# A helical minibinder for a Desulfovibrio barstar family protein

The site on this barstar family protein from Desulfovibrio posed a problem of mixed chemistry. Its strands and loops placed hydrophobic side chains among lysines and arginines, so a binder had to cover nonpolar surface while accommodating positive charge and exposed backbone. The starting binder had 65 residues, arranged as two helices joined by an acidic loop.

Target sequence: MKIENLFRFIRHPKKIPNISSILFCYIPKNIISADELFHSLNQQLNLQVFGGNWDALMDTLCDFEDVKEKYIIIMHETTSMNNNILFYYLSCLMAAALTWKKYSNKHIFLPIFSENDKEKIIKILYSDKLQRRFEIICNDLHLNE

Starting binder: MKRSSERSRASRLQDLAQDLIVILLEVFYAKDDDDDDDELSEDAADLLERFLEKLWKAYEKSEDR

Predicted starting complex, target first:
């Protein structure tokens, strides 16, 4: 399994109207800081990311306990977040995507980014640190078999 | 340990579902030459909703072996 297959890319990120089977989150280009990102995710996904830290975000995205929607989509415009913020954010999204790939009978989780960011995101995903996390999580979830 | 073939099928169906969702979004967005519209049309949204409903039912059947 390739890490980039956990993500999708779209030419023109746009909003999706209210559809009963979709929990939809739209991350606009003007989000720059981690605090802005946490606030946006909390509001749109009805989350309580306590403490505003990456570990709390990851735990919340891997839980979705009260979410009844079958599809969970996080759509991103071309990002203004720096590479350090993207590294931790992509790490959280990766962990969530692997979790829901394992427990696919509950949710289909789909992080979508702009094609404008594709090269940058793939480069971060193939960093040594993120690849090591990918391998650890795949082993913990028994996805390497 | 879960059946590797059963999990592989579910994983492949999930990947297909994700691919199809993006393809449909790109197709519906490409039909609109007006860049001022940031949302799908009502007709496109209805089609997407019906597609997702059928996709999930097919997904449940493959799991219910």
């Amino acid at each position: 399994m390739k890490i980039e297959n956990l993500f999708r890319f779209i030419r023109h990120p746009k909003k999706i109207p209210n559809i009963s089977s979709i929990l939809f989150c739209y991350i606009p280009k003007n989000i720059i800081s981690a605090d802005e990102l946490f606030h946006s995710l909390n509001q749109q996904l009805n989350l309580q990311v306590f403490g505003g830290n990456w570990d709390a975000l990851m735990d919340t995205l891997c839980d979705f306990e009260d979410v009844k929607e079958k599809y969970i989509i996080i759509m991103h415009e071309t990002t203004s977040m720096n590479n350090n913020i993207l590294f931790y954010y992509l790490s959280c999204l990766m962990a969530a995507a692997l979790t829901w790939k394992k427990y696919s009978n509950k949710h289909i989780f789909l992080p979508i980014f702009s094609e404008n960011d594709k090269e940058k995101i793939i480069k971060i995903l193939y960093s040594d640190k993120l690849q090591r996390r990918f391998e650890i999580i795949c082993n913990d979830l028994h996805l390497n078999e | 340990m879960k059946r590797s073939s059963e999990r592989s099928r579910a994983s492949r169906l999930q990947d297909l579902a994700q691919d199809l969702i993006v393809i449909l979004l790109e197709v519906f967005y490409a039909k609109d030459d007006d860049d001022d519209d940031d949302e799908l049309s009502e007709d496109a949204a209805d089609l997407l909703e019906r597609f997702l409903e059928k996709l999930w039912k097919a997904y449940e059947k493959s799991e219910d072996r």

All structures and effects were computed, by comparing predicted interfaces, and none was measured. Each design was made from and compared with the best one so far, called the parent.

## Helix 1 and the edges of the site

According to the structural model, A10->E, D19->L and E26->Q together sharply decreased binding. No reliable complex was obtained. In the parent, binder A10 had only grazed target S104, but D19 and E26 had formed salt bridges with target R8 and R11, respectively. Removing both negative charges was a plausible cause, although the three mutations could not be separated.

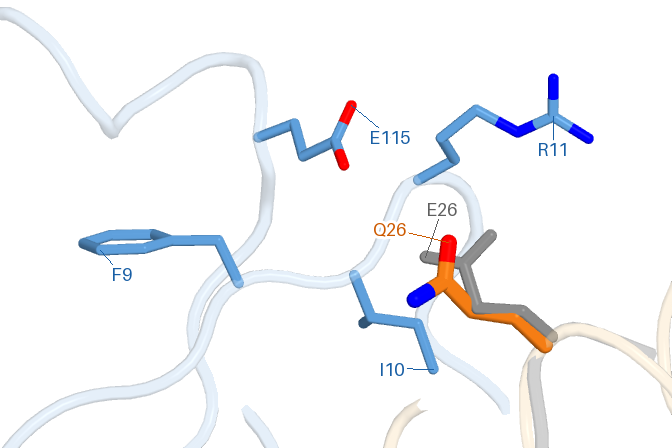
E26->Q near target F9, I10, R11 and E115, with the old side chain in gray, the new one in orange and target residues in blue. These views use one predicted model apiece and draw its polar contacts as dashes; some don't hold up in repeat predictions, and the text doesn't count them.

A17->L left predicted binding about where it was. The alanine had hardly reached target I108, whereas leucine packed against both I108 and Y71. Binder Q14 meanwhile lost its hydrogen bond to the backbone of target W100, which may have offset the added packing. The parent was retained.

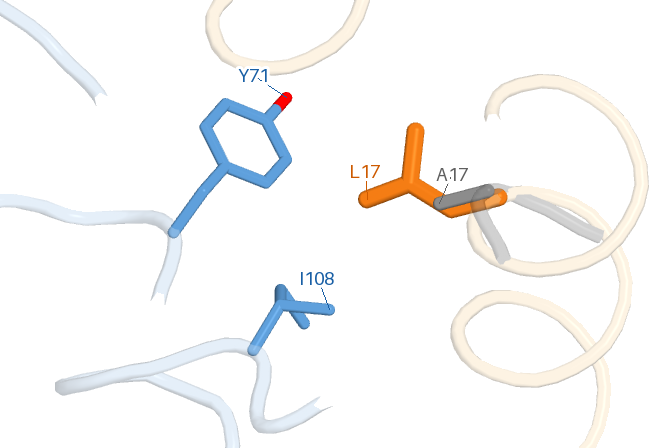
A17->L beside target Y71 and I108.

Computationally, the binder carrying Y59->F bound comparably to the parent and was not adopted. The tyrosine had packed against and hydrogen-bonded to target S104, while phenylalanine lay against target I108. Binder E63 picked up a hydrogen bond to S104, suggesting that the hydroxyl was replaceable.

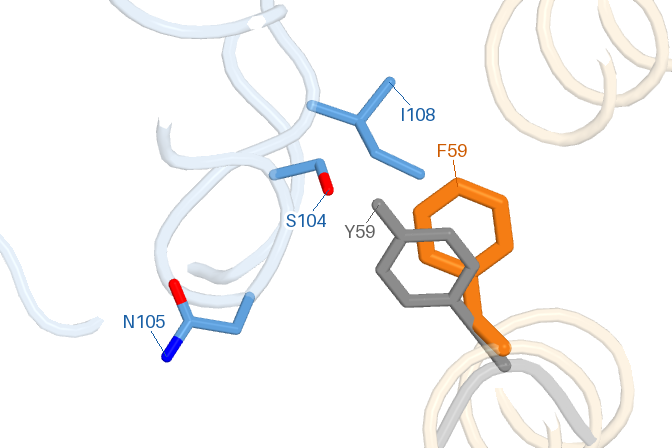
Y59->F near target S104, N105 and I108.

With L40->I, the binder likely ranked alongside the parent, which stayed in place. Either side chain at this loop position packed on target P17, so the contact appeared indifferent to where the chain branched.

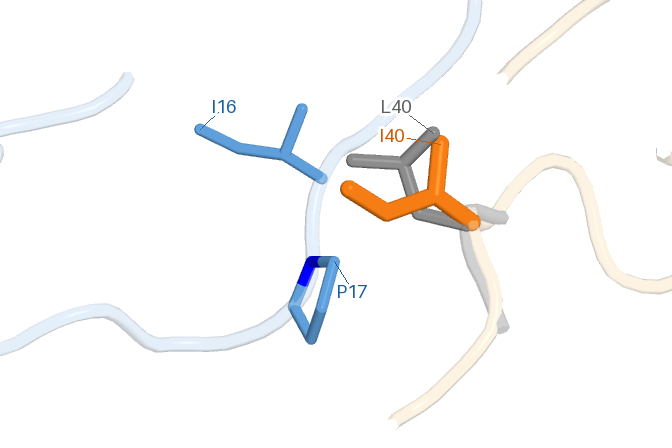
L40->I beside target I16 and P17.

## The face of the strands

According to the prediction, L25->F with E26->F made the binder much worse at holding the target, and no dependable binding mode emerged. Binder L25 had rested on target I10 and I16. E26 had packed on target I10 and engaged both the charge and the backbone of R11. Adjacent rings may have crowded this surface, and phenylalanine could replace neither polar interaction.

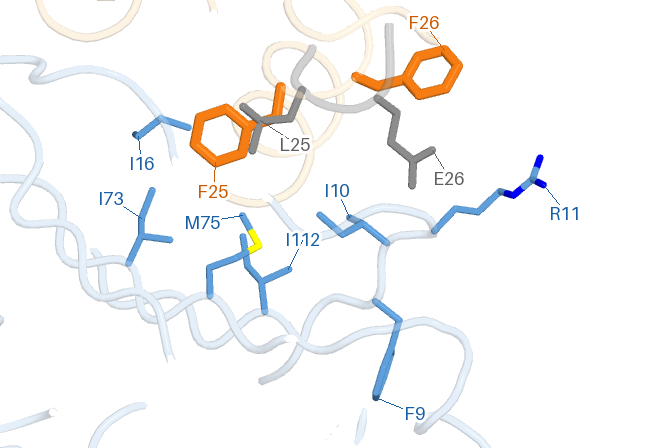
L25->F and E26->F near target I10, R11, I16, I73 and M75.

The combination of D15->W, D19->Q and W56->E was expected to weaken binding severely, and the model could not place the binder with confidence. The binder's aspartates had paired with target K101 and R8. Its W56, on helix 2, had spread across target K70, Y71 and the stretch from N105 to I108. Glutamate could hardly substitute for that broad ring, though the lost salt bridges may have mattered as well.

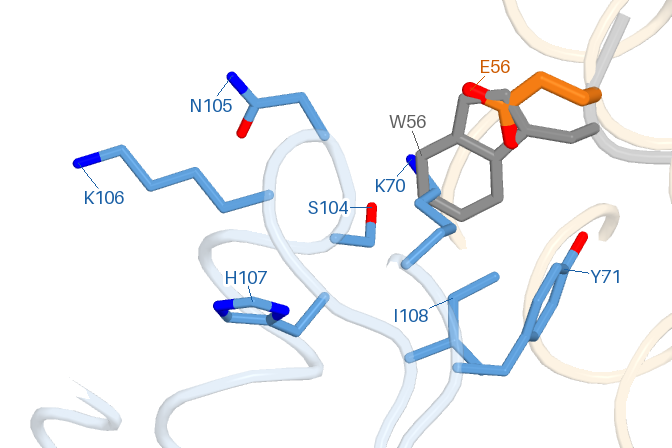
W56->E near target K70, Y71 and S104 through I108.

In the model, V22->F, E26->A and L48->Q greatly decreased binding, leaving the complex too uncertain to read. Binder V22 had packed on target R8, and L48 on target I19. The design put bulk in place of a small side chain, removed the acid facing target R11 and made a hydrophobic contact polar. Any of these could have contributed.

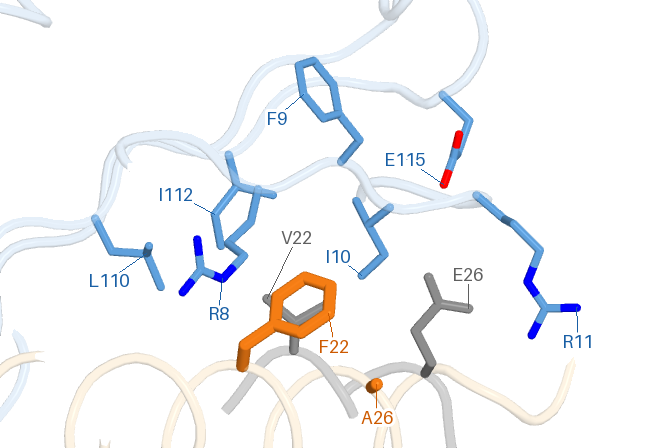
V22->F and E26->A near target R8, I10, R11, L110 and I112.

Q14->Y improved predicted binding and became the new parent. Glutamine had hydrogen-bonded to the backbone of target W100 and packed on K101 and I108. Tyrosine packed against target W100, K101, S104 and I108 and hydrogen-bonded to the backbone of F109. As a lone mutation it could be credited with the gain, probably because its ring covered more surface while still offering a polar tip to the strand.

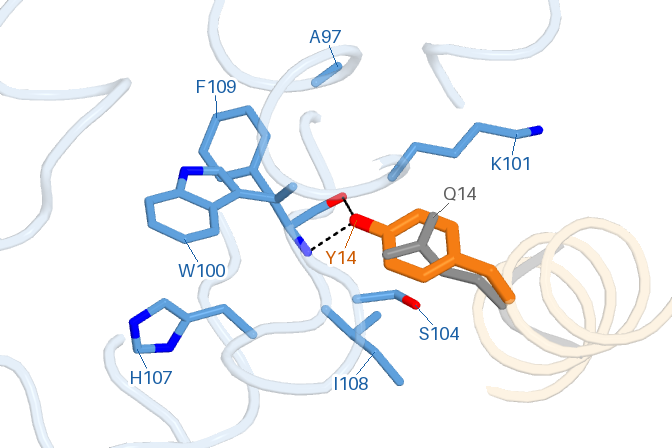
Q14->Y among target W100, K101, S104, I108 and F109.

Computationally, the binder carrying D15->W, D19->Y and E26->D bound unfavorably compared with the parent. Binder W15 packed on target M1, N5, L6 and K101 but gave up the salt bridge to K101, and Y19 only brushed its predecessor's partner, target R8. The shorter D26 still paired with target R11 but lost the hydrogen bond to its backbone. The new packing apparently did not repay these polar losses.

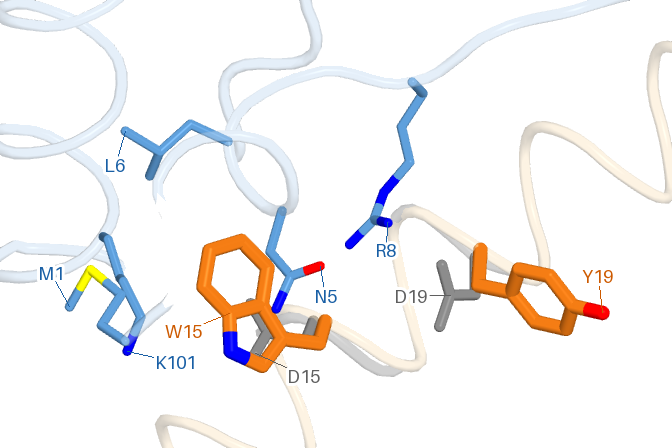
D15->W and D19->Y near target M1, N5, L6, R8 and K101.

## The target's R11 to P17 loop and the helix ends

With Y29->F and E39->V, the binder likely ranked above the parent, and both mutations were carried forward. Binder F29 lost the tyrosine's hydrogen bond to the backbone of target K14, but extended its packing from I10 and K14 to P13 and M75. V39 lay on target K15 and P17, as the glutamate had. A ring without a hydroxyl may have settled better into this largely nonpolar patch, although valine's share of the gain was unknown.

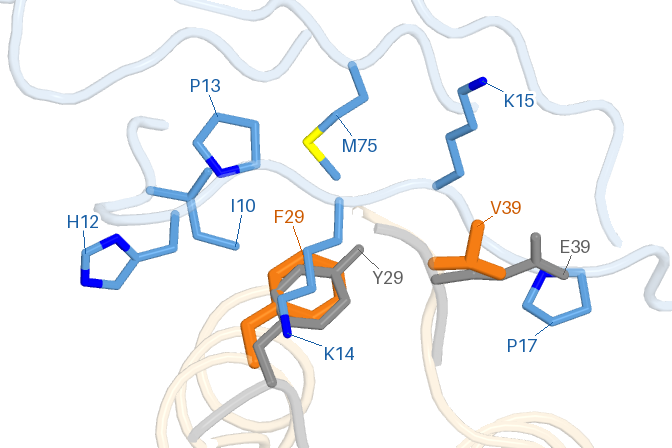
Y29->F and E39->V near target I10, P13, K14, K15, P17 and M75.

According to the prediction, S4->K, A30->E and E63->R made the binder better at holding the target, so this design became the parent. Binder position 4 had no persistent contact before or after. E30 formed a salt bridge that alanine could not, joining E26 at target R11. R63 traded the glutamate's hydrogen bond to target S104 for packing on S104 and N105. The added charge pair was an attractive explanation, but it was never tested alone.

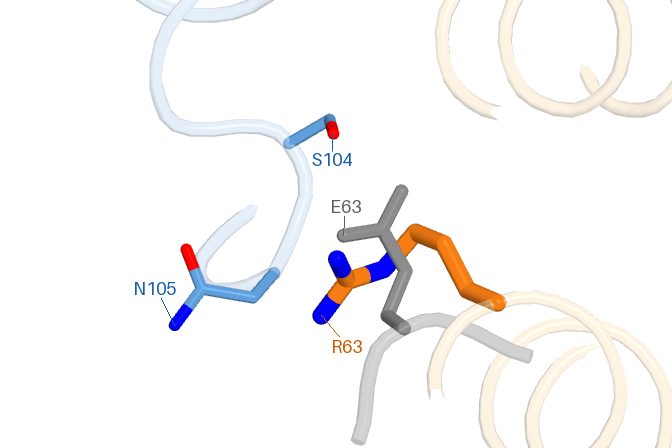
E63->R beside target S104 and N105.

F29->Y with L48->E was expected to weaken binding greatly. Binder Y29 packed on target I16 and P17, leaving the I10, P13 and M75 surface that phenylalanine had covered. E48 scarcely reached target I19, whereas leucine had packed on I16 and I19. Binder D32 and D38 also lost backbone hydrogen bonds to the target loop. Because earlier parents had tolerated Y29, a charge facing the isoleucines seemed the likelier main cause.

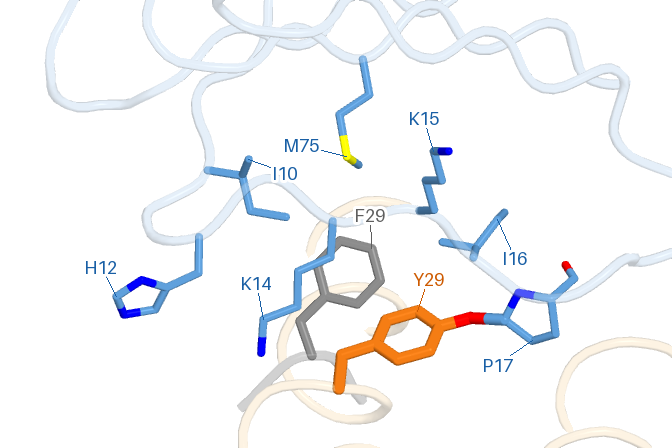
F29->Y near target I10, K14, I16, P17 and M75.

According to the structural model, S11->I left binding essentially unaffected, and the parent was kept. The binder's serine had hydrogen-bonded to target K101, and isoleucine packed against it instead. Lysine has both a charged tip and a hydrocarbon stem, which may explain why either partner served.

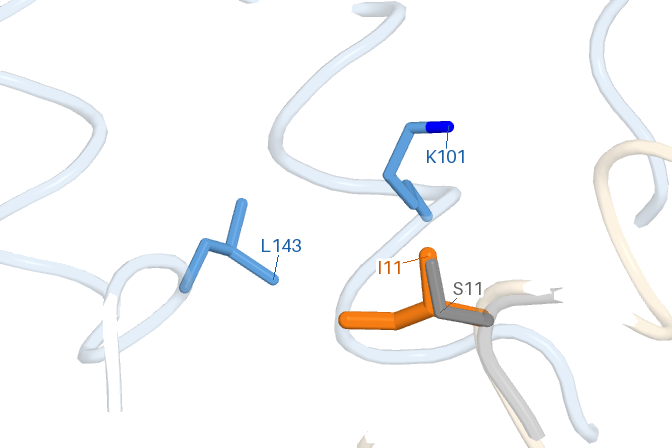
S11->I near target K101 and L143.

## Side chains along both helices

Together, Y14->D, E26->D and E49->P badly impaired predicted binding. Binder D14 gained a salt bridge to target K101 but lost the ring's packing on W100 and I108 and its bond to the F109 backbone. D26 kept only its packing on target I10, no longer engaging R11. P49 still touched target I19 but lost the hydrogen bonds to S20, and proline may also have distorted helix 2. A new charge pair did not appear to cover so many losses.

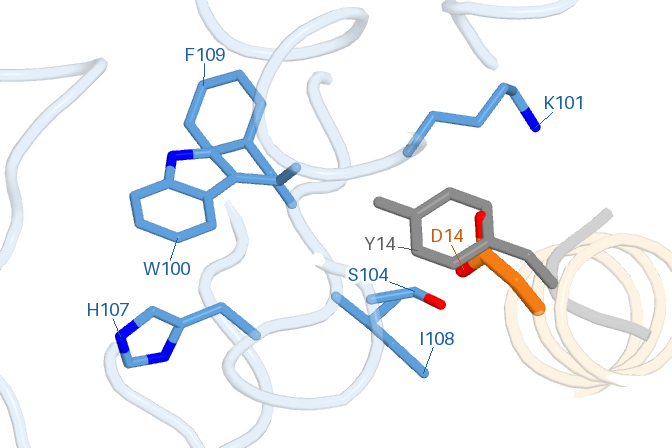
Y14->D among target W100, K101, S104, I108 and F109.

Computationally, the binder carrying L52->F bound much like the parent and did not replace it. Phenylalanine kept the leucine's packing on target I22 and Y71 and also reached I19, while binder D38 lost its backbone hydrogen bond to target K15. There seemed to be room for a ring, but no net benefit.

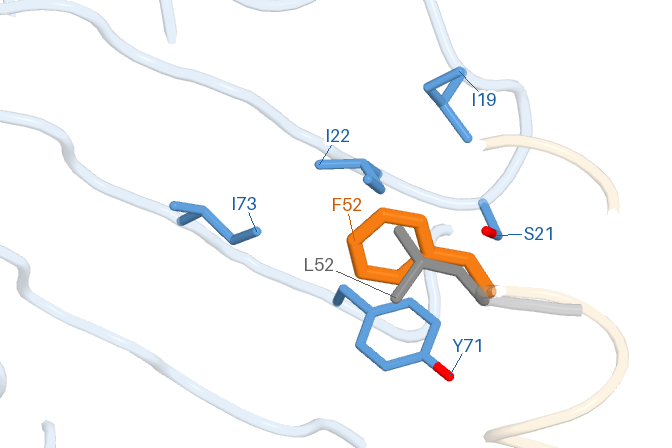
L52->F near target I19, I22, Y71 and I73.

With V22->A and L25->I, the binder likely ranked below the parent. Binder A22 still packed on target R8, and I25 made firmer contact with target I16 and M75 than leucine had. However, binder F29 slipped off target I10, P13 and K14 toward P17. The loss may therefore have been indirect, arising from displacement of the neighboring ring.

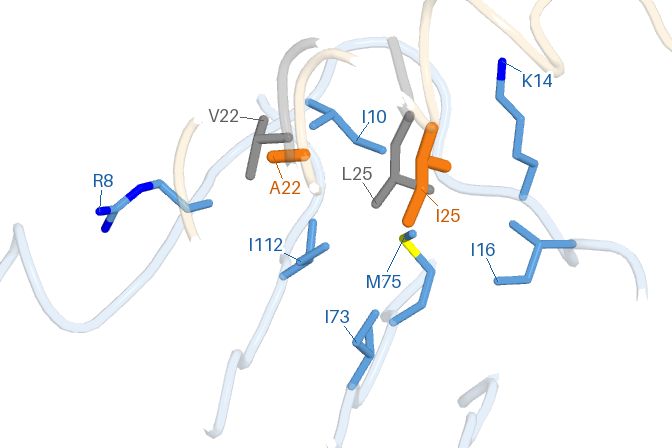
V22->A and L25->I near target R8, I10, I16, M75 and I112.

According to the prediction, Q18->M with E60->M made the binder no better or worse at holding the target, and neither was kept. Binder M18 preserved the packing on target R8 and L110 but lost the glutamine's hydrogen bonds to R8 and the F109 backbone. M60 reached target N105, where the glutamate had made no lasting contact. Either both effects were small or they canceled.

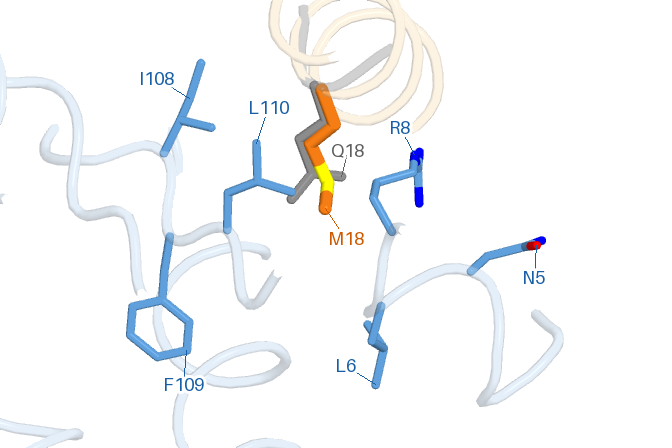
Q18->M near target R8, I108, F109 and L110.

F29->M was expected to leave binding as it was, and the parent stood. Methionine retained the packing on target P13, K14, I16 and M75, and exchanged I10 for H12. A flexible nonpolar side chain thus seemed able to do the ring's job.

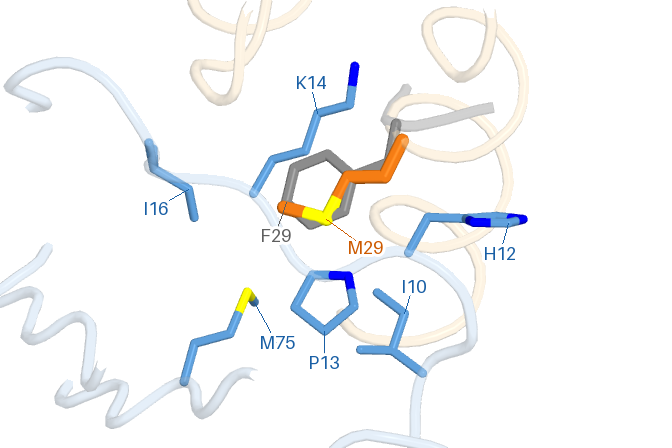
F29->M among target I10, H12, P13, K14, I16 and M75.

In the model, S62->K left binding about the same and was not retained. Neither residue at this binder position made a stable contact with the target, consistent with the lack of effect.

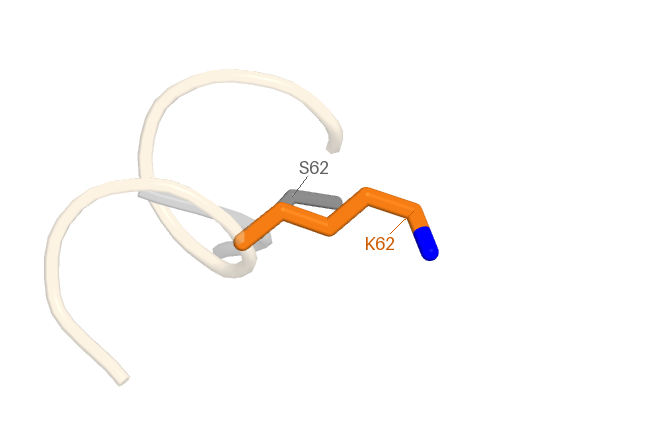
S62->K, with no target residue near enough to be drawn.

## What the target wants from a binder

The best design carried S4->K, Q14->Y, Y29->F, A30->E, E39->V and E63->R. It was predicted to bind far better than the starting binder, with a confidently modelled interface.

Final binder: MKRKSERSRASRLYDLAQDLIVILLEVFFEKDDDDDDDVLSEDAADLLERFLEKLWKAYEKSRDR

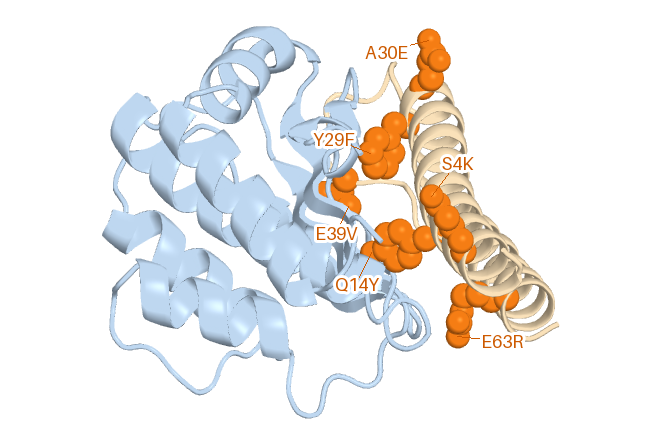
The whole final complex, with the target in pale blue, the binder in pale orange and side chains that differ from the start as orange spheres.

The predictions favored hydrophobic packing bordered by acidic side chains. The clearest preference was for tyrosine at binder position 14, lying among target W100, K101 and I108 and bonding to the F109 backbone. Position 29 suited phenylalanine or methionine against target P13, I16 and M75. On helix 2, binder L48 and a leucine or phenylalanine at 52 covered the target's isoleucine-rich patch, while W56 spanned target Y71 and I108.

The favored designs also kept binder D15 opposite target K101, D19 opposite R8, and E26, later joined by E30, opposite R11. Every design that replaced D19 or E26 had weaker predicted binding, even with aspartate at 26, although each carried other mutations too. Binder positions 11, 17, 40, 59 and 62 tolerated the substitutions tried.

On the same evidence from combined mutations, the predictions argued against trading the helix 1 acids for neutral or aromatic residues, putting polar or charged side chains at binder positions 48 and 56, placing proline within helix 2, and changing the size or branching of the binder's V22 and L25.